# Substitutions in a minibinder against an Asticcacaulis lipoprotein

The target was a lipoprotein from Asticcacaulis.

Target sequence: MTARILTAALLLGLAACASAPAPHASASDGARRWPLTEAETCDMIVQVAKQVGEGPFDADIKREGSRGIDCSAQLKAAGLAIFPASRMNAPNVQISVQDRGWVFHEPRFTDDTEAVIQMDFLCRGLCGHGEEVTIRLQDGGWKIVKRHQTWIS

Starting minibinder: SDYELLVYEDGELRPVTEDELKEILKESGNSYIVIIDKDGRIHFIDAKSMSKESVMDIVRFIISQ

A model of the two together, with the target as the first chain:
């Protein structure tokens, strides 16, 4: 009985464990989480994107006054659809008439366990809108706890 | 041009240019922005929660539709 369960876990552990959220005791240890590394930001964005639903997603996470963060590796590893490479790293408003999808802005922490993210669904033809989502660290993962519309087109 | 860009200020909507909007956003985080396109459709932005760069990117996106 025990040998089959252990063997299956070992064989699948490389793929399954690599895709699991990587929680650590950051929420309760009193350490500030910002500024996050780019990798830590991408891990958070992947968790949020899974809760948002269908993409595609712009893998270039927008930062005010600096270059974005390239999350393409992490989004692809999670099985999430991203824009073709020819469309990534473009300014926020460079979505072609044939493309539509979600663009993320860099998370802004309001405390050690809560952040807000502006998300824009860029869609030509009067179907675009933007939202600010509030996420909270719960059970070792980031969960959307509130969505608030910020613009509508 | 083909659109009107307005800011809600002191109980009134006031037409502005993009450059004027940039200056307003530097000084205030509490702006409502209205865009009226050539077909008379009205688009809204609550800039209170958004960074000024994000606001300007969205204005340009809406105008370019």
């Amino acid at each position: 009985m025990t040998a089959r369960i252990l063997t299956a876990a070992l064989l699948l552990g490389l793929a399954a464990c690599a895709s699991a959220p990587a929680p650590h005791a950051s929420a309760s240890d009193g350490a500030r989480r910002w500024p996050l590394t780019e990798a830590e930001t991408c891990d958070m964005i992947v968790q949020v994107a899974k809760q948002v639903g269908e993409g595609p997603f712009d893998a270039d996470i927008k930062r005010e006054g600096s270059r974005g963060i390239d999350c393409s590796a992490q989004l692809k590893a999670a099985g999430l659809a991203i824009f073709p490479a020819s469309r990534m790293n473009a300014p926020n408003v460079q979505i072609s008439v044939q493309d539509r999808g979600w663009v993320f802005h860099e998370p802004r922490f309001t405390d050690d366990t809560e952040a807000v993210i502006q998300m824009d669904f860029l869609c030509r033809g009067l179907c675009g809108h933007g939202e600010e989502v509030t996420i909270r660290l719960q059970d070792g993962g980031w969960k959307i706890v509130k969505r608030h519309q910020t613009w509508i087109s | 041009s083909d659109y009107e860009l307005l800011v809600y200020e002191d109980g009134e909507l006031r037409p502005v240019t993009e450059d004027e909007l940039k200056e307003i956003l530097k000084e205030s985080g509490n702006s409502y922005i209205v865009i009226i396109d050539k077909d008379g459709r009205i688009h809204f932005i609550d800039a209170k929660s958004m960074s000024k760069e994000s606001v300007m990117d969205i204005v340009r996106f809406i105008i370019s539709q």

All structures and binding effects described here were computed, not measured.

## 1. Design I58V

I58V was predicted to impair binding relative to the starting design. In the binder's second helix, Ile58 had packed against the target's Asp120 and Trp151. Valine is one carbon shorter and may have filled this space less well, although the variant gave no reliable pose to confirm it. The starting design remained the running best.

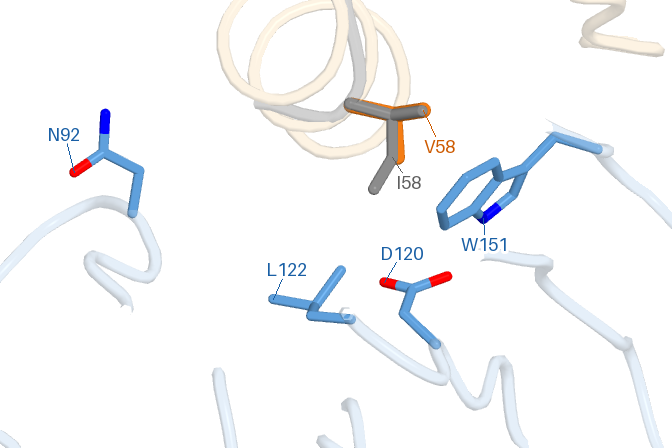
I58V near target Asn92, Asp120, Leu122 and Trp151, with the old side chain in gray, the new one in orange and the target's residues in blue. The close-ups each come from a single predicted structure, whose polar contacts are dashed; the description keeps to bonds found in a majority of the models.

## 2. Design D46P

D46P gave a predicted loss and was dropped. Asp46, in the binder's fourth strand, had formed a backbone hydrogen bond with the target's Thr150. The variant could not be placed with confidence. Proline lacks an amide hydrogen and restricts the backbone, so it probably disturbed this pairing of strands.

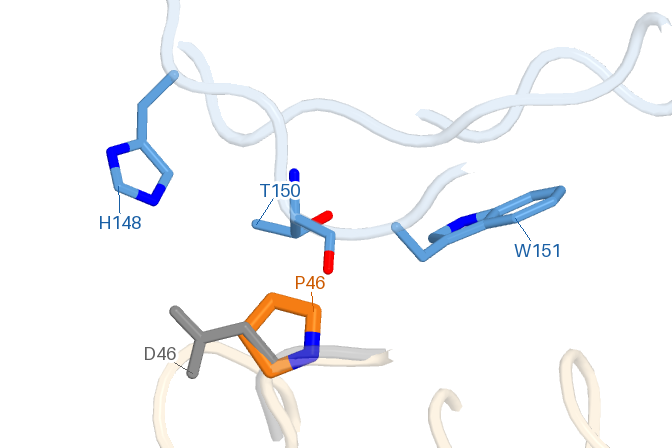
D46P, overlaid on the earlier pose, with target His148, Thr150 and Trp151.

## 3. Design R41H

R41H was predicted to improve binding and became the running best. Like arginine before it, His41 in the fourth strand packed against the target's Leu126, while the binder's Ile62 gained a contact with target Trp151. A compact ring may suit a nonpolar neighbor better than a long, charged side chain does.

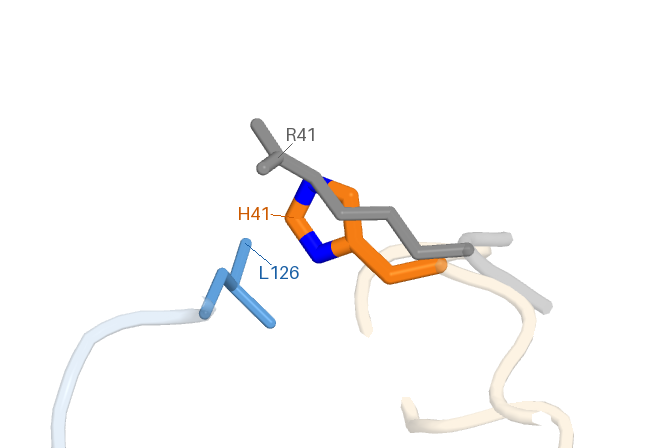
R41H beside target Leu126.

## 4. Design D57V+S64L+Q65F

A large predicted loss followed D57V+S64L+Q65F, which was discarded. The binder's Asp57 had only grazed target Pro91, but Ser64 had hydrogen-bonded to target Arg124, and the terminal Gln65 to target Ser153 and the Gly125 backbone. No dependable pose emerged. Leucine and phenylalanine cannot supply side-chain hydrogen bonds, a plausible cause, though no substitution was tested alone.

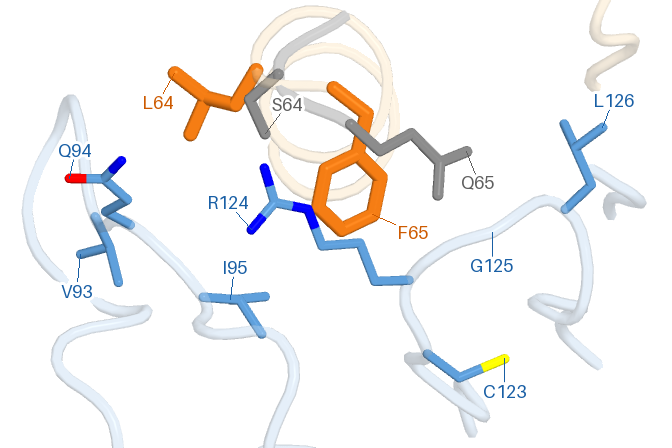
S64L and Q65F near target Arg124, Gly125 and Leu126.

## 5. Design I62H

I62H was predicted to impair binding severely and was not kept. Ile62, late in the binder's second helix, had rested on the target's Trp151 and Ser153. The variant's placement was uncertain, but a flat, polar imidazole was probably a poor replacement for an aliphatic group against tryptophan.

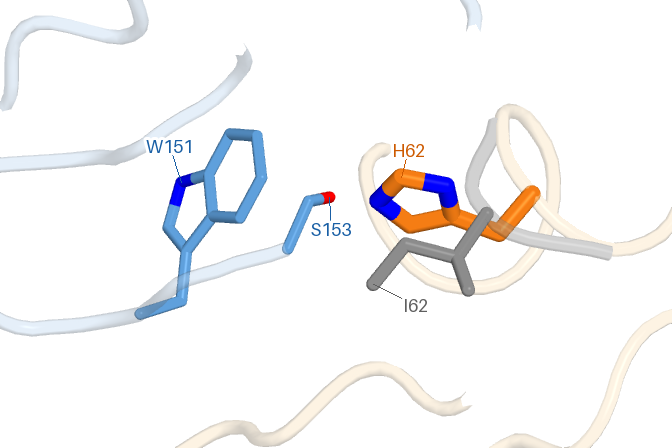
I62H with target Trp151 and Ser153.

## 6. Design I45M+M50I+E53Y

I45M+M50I+E53Y was rejected with a large predicted loss. The binder's Ile45 had packed on target Trp151, its loop residue Met50 on target Gln118, Thr150 and Trp151, and its Glu53 on target Glu64. Reshaping two neighbors of the tryptophan at once may have spoiled the fit, but without a credible pose the cause remained open.

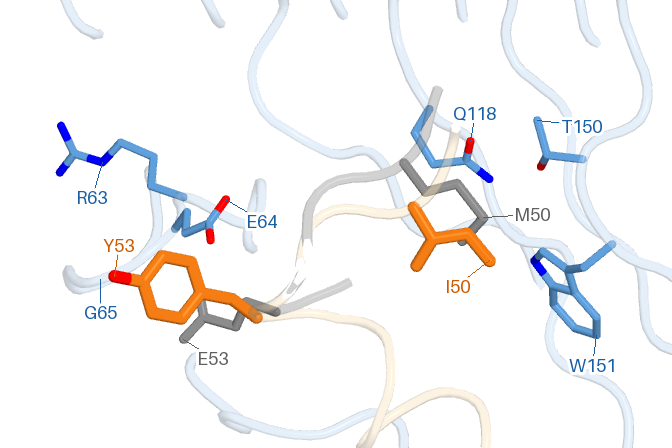
M50I and E53Y, overlaid on the earlier pose, near target Glu64, Gln118, Thr150 and Trp151.

## 7. Design F61L

For F61L, the predicted loss was large, and phenylalanine was retained. From the second helix, Phe61 had reached the target's Ile95, Leu122, Cys123, Arg124 and Trp151. The leucine variant had no well-defined pose. Hydrophobicity alone appeared insufficient here, perhaps because covering this patch required the breadth of an aromatic ring.

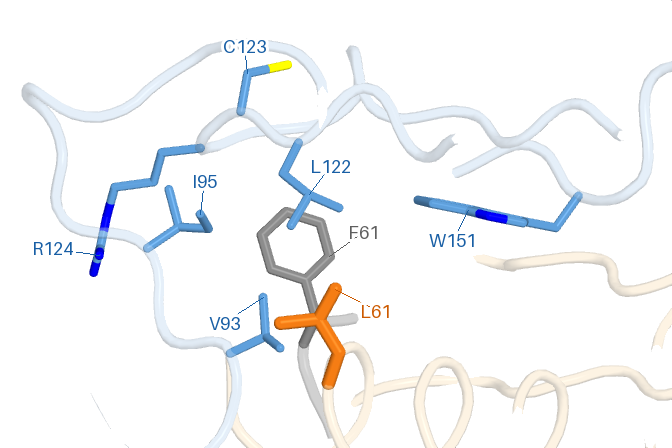
F61L among target Ile95, Leu122, Cys123, Arg124 and Trp151.

## 8. Design S51T+E53I+I58V

S51T+E53I+I58V was predicted to impair binding greatly and was set aside. The binder's Ser51 had hydrogen-bonded to target Glu64, whereas Thr51 packed on target Arg108 instead. Ile53 removed a negative charge near that glutamate but gave up a hydrogen bond to the target's Gly65 backbone. Val58 still touched target Trp151 but no longer Asp120, consistent with the explanation offered for design 1. A new hydrogen bond from binder Ser54 to target His105 evidently did not compensate.

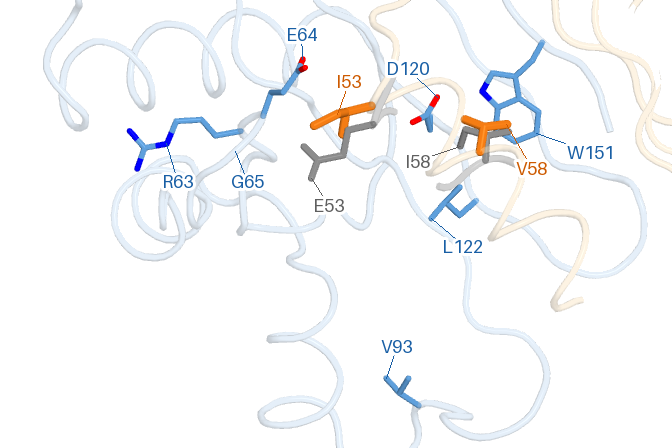
E53I and I58V with target Glu64, Gly65, Asp120 and Trp151.

## 9. Design H43R

H43R produced a large predicted loss and was not adopted. His43, in the fourth strand, had both packed against and hydrogen-bonded to the target's terminal Ser153. Arginine can also donate hydrogen bonds, but its length may have put the donor groups out of position. No trustworthy pose was available to check this.

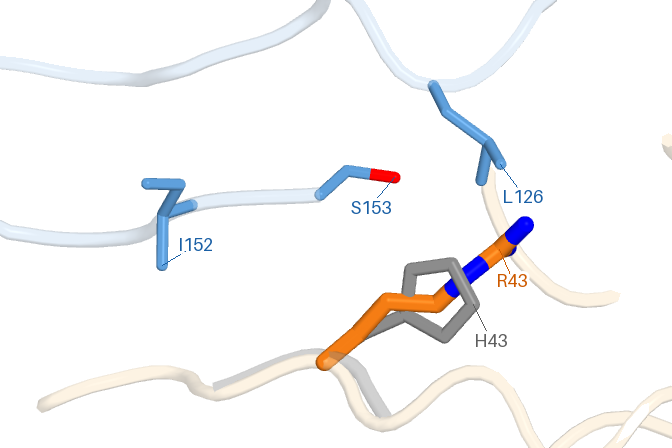
H43R, overlaid on the earlier pose, with target Leu126, Ile152 and Ser153.

## 10. Design S51T+E53S+S54H

S51T+E53S+S54H was predicted to improve binding greatly, and all three substitutions entered the running best. Early in the second helix, Glu53 had placed a negative charge beside the target's Glu64. Ser53 hydrogen-bonded to that residue instead, and Thr51 in the preceding loop kept serine's hydrogen bond to it while adding packing. Ser54 had scarcely reached the target's His105, Gln118 and Asp120, whereas His54 packed against them and hydrogen-bonded to His105 and Asp120.

Elsewhere, the backbone of binder Ser49 gained a hydrogen bond to target Gln118. Binder Met50 lost its packing on target Gln118 and Trp151, as did binder Ile62 on target Ser153. Relief of charge repulsion and better filling of a polar site could both have contributed, but their shares were not separated.

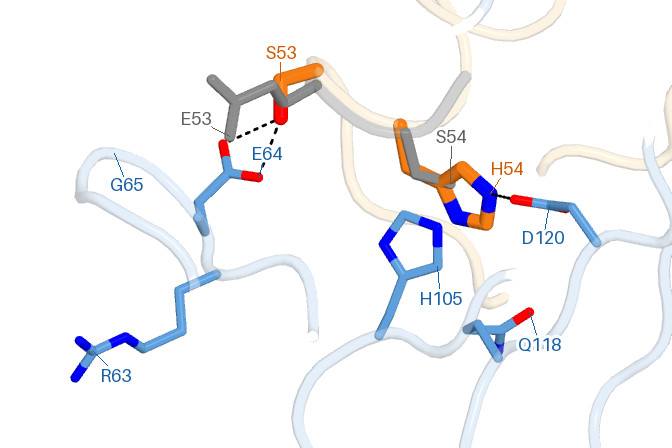
E53S and S54H with target Glu64, His105, Gln118 and Asp120.

## 11. Design S53E+H54R+I58P

S53E+H54R+I58P brought a large predicted loss and was abandoned. It returned a negative charge to the position facing target Glu64, removed the histidine bonded to target His105 and Asp120, and put a helix-breaking proline where isoleucine had met target Trp151. Any of these could have mattered, and no reliable complex was obtained.

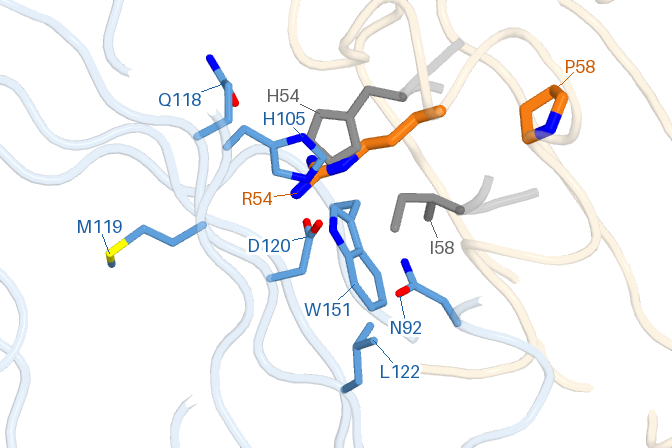
H54R and I58P, overlaid on the earlier pose, near target His105, Asp120 and Trp151.

## 12. Design H54E

H54E alone was predicted to impair binding severely, so histidine stayed. The binder's His54 had linked target His105 and Asp120 through hydrogen bonds. A charged glutamate cannot donate such a bond and would probably repel the aspartate, although the variant's pose was too uncertain to show this.

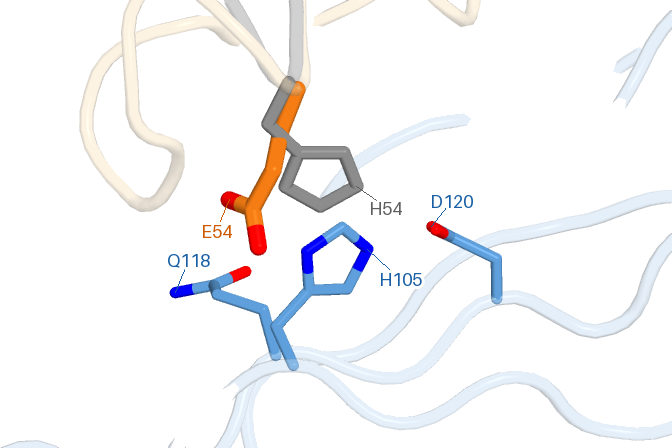
H54E, overlaid on the earlier pose, with target His105, Gln118 and Asp120.

## 13. Design F44P+H54E+V55T

The predicted loss from F44P+H54E+V55T was large, and the running best stood. The binder's Phe44 had paired through its backbone with target Ile152, an arrangement proline could disrupt, while Val55 had made no lasting target contact. The variant lacked a convincing pose. Since H54E was already damaging alone, the result said little about the other two substitutions.

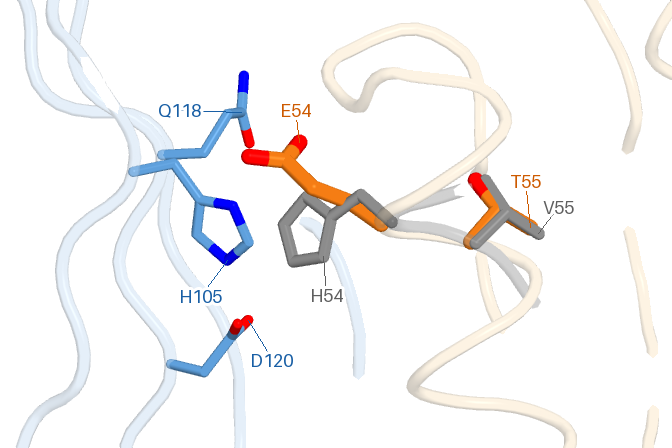
H54E and V55T, overlaid on the earlier pose, near target His105, Gln118 and Asp120.

## 14. Design I45W

I45W was predicted to impair binding heavily and went no further. Ile45 had packed against the target's Trp151 from between the binder's strand-pairing residues, Phe44 and Asp46. No settled pose resulted. The much larger indole may have crowded this space and pushed the strands apart.

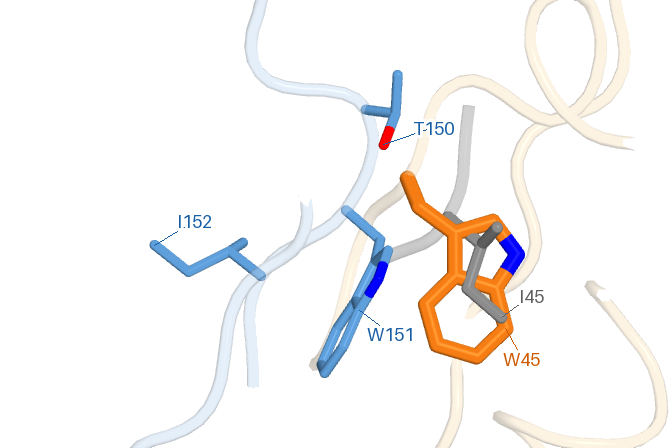
I45W beside target Thr150, Trp151 and Ile152.

## 15. Design H54R

H54R incurred a large predicted loss and was not carried forward. Arg54 kept a hydrogen bond to target His105, added one to Gln118 and formed a salt bridge with Asp120. However, binder Phe61 lost its packing on target Arg124, while binder Ile62 regained target Ser153. The local contacts looked favorable and did not explain the loss. The longer side chain may have shifted the helix, offsetting any benefit from complementary charge.

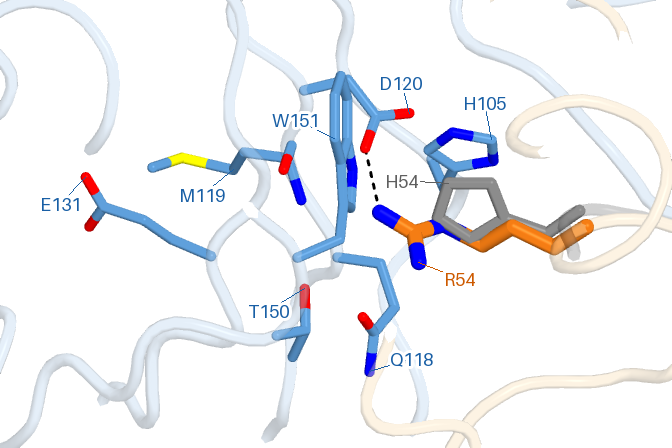
H54R with target His105, Gln118 and Asp120.

## 16. Design I58A

With I58A, the predicted loss was large, and isoleucine was kept. Ala58 still contacted target Trp151 but no longer reached Asp120. Binder Ser49 gained a hydrogen bond to target Gln118, and binder Met50 returned to target Trp151, without rescuing the design. Together with the valine result, this suggested that the site needed isoleucine's full volume.

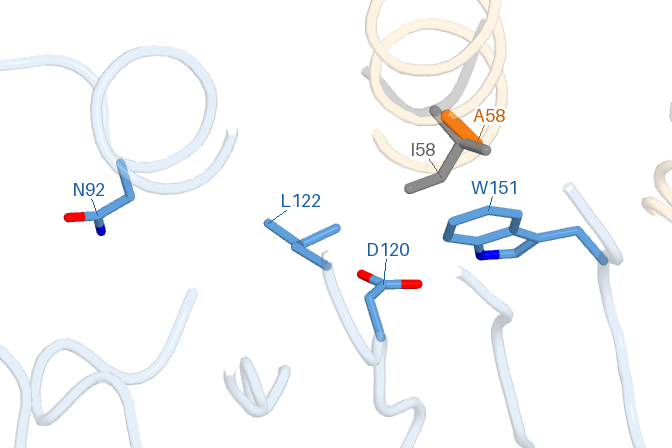
I58A near target Asp120, Leu122 and Trp151.

## 17. Design D37S+K52P+R60N

D37S+K52P+R60N yielded a predicted gain and became the running best. Binder positions 37, in the third strand, and 52, at the start of the second helix, made no persistent target contact before or after. Asn60, like Arg60, only brushed target Val93. The contacts therefore did not account for the gain. Proline is often tolerated at the start of a helix and may have steadied it, but that effect was not isolated.

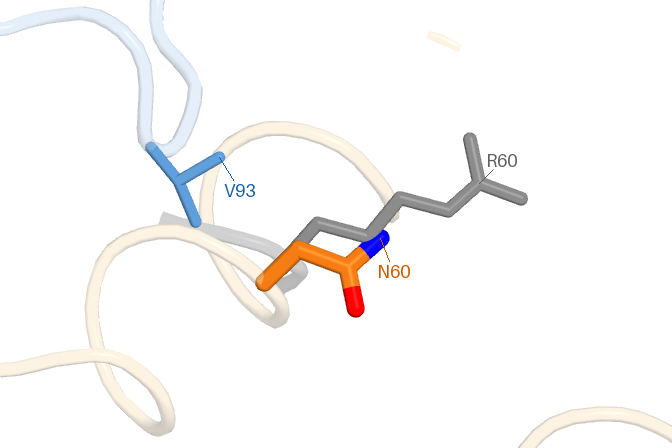
R60N beside target Val93.

## 18. Design I58W+N60F+F61W

I58W+N60F+F61W was predicted to impair binding sharply and was discarded. The binder's Ile58 and Phe61 had both packed against target Trp151, while Asn60 lay at the margin near target Val93. Three enlarged side chains on one helix may have overfilled the interface, though no secure pose was found and none could be singled out.

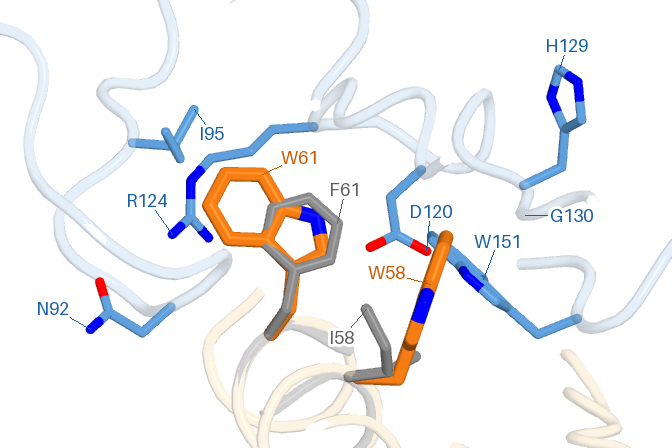
I58W and F61W, overlaid on the earlier pose, near target Asp120, Arg124 and Trp151.

## 19. Design S37D+H54S+I58P

S37D+H54S+I58P led to a large predicted loss and was not retained. Binder position 37 had no stable target contact, but the return to Ser54 removed the ring that engaged target His105, Gln118 and Asp120. Pro58 probably distorted the helix facing target Trp151. The variant could not be positioned reliably, leaving these effects unresolved.

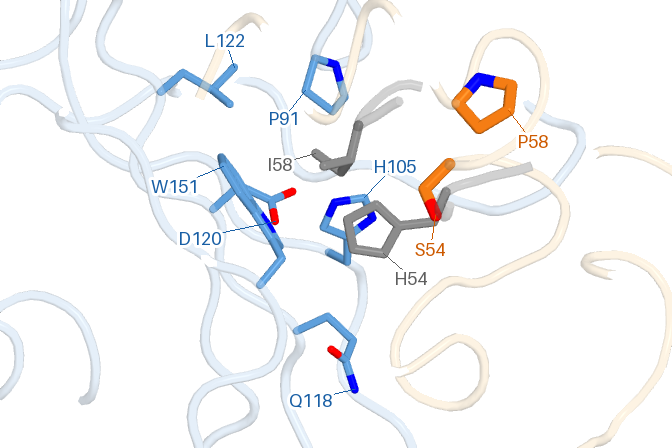
H54S and I58P, overlaid on the earlier pose, near target His105, Asp120 and Trp151.

## The final design and the target's preferences

Design 17 was the best overall, carrying D37S+R41H+S51T+K52P+E53S+S54H+R60N. It showed a large predicted gain over the starting design, and its interface was modelled with confidence.

Final minibinder: SDYELLVYEDGELRPVTEDELKEILKESGNSYIVIISKDGHIHFIDAKSMTPSHVMDIVNFIISQ

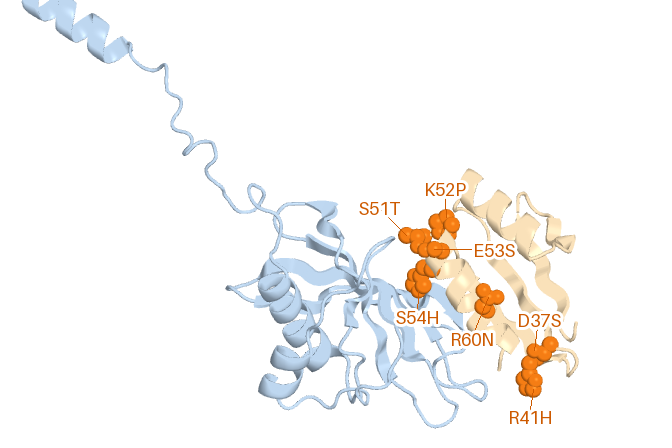
The final complex, with the target in pale blue, the binder in pale orange and side chains that differ from the start as orange spheres.

The predictions favored a binder strand paired with the target's Thr150 and Ile152 through the backbones of Asp46 and Phe44, with hydrophobic side chains gathered around target Trp151. That meant isoleucine at binder positions 45, 58 and 62 and phenylalanine at 61. Fit appeared to matter as much as hydrophobicity, since both trimming position 58 and enlarging position 45 brought predicted losses.

Around this core, the predictions favored compact polar residues. Histidine suited binder position 41 against target Leu126, position 43 against Ser153 and position 54 against His105, Gln118 and Asp120. Small hydroxyl side chains at binder positions 51 and 53 served target Glu64, while binder Ser64 and Gln65 hydrogen-bonded to target Arg124, Gly125 and Ser153. Support for these last four positions came only from combined substitutions.

The predictions disfavored proline in the pairing strand, arginine at binder positions 43 and 54, and glutamate facing target Asp120. Less directly, they also argued against an acidic residue beside target Glu64, proline in the middle of the helix, and hydrophobic replacements at the binder's polar C-terminus.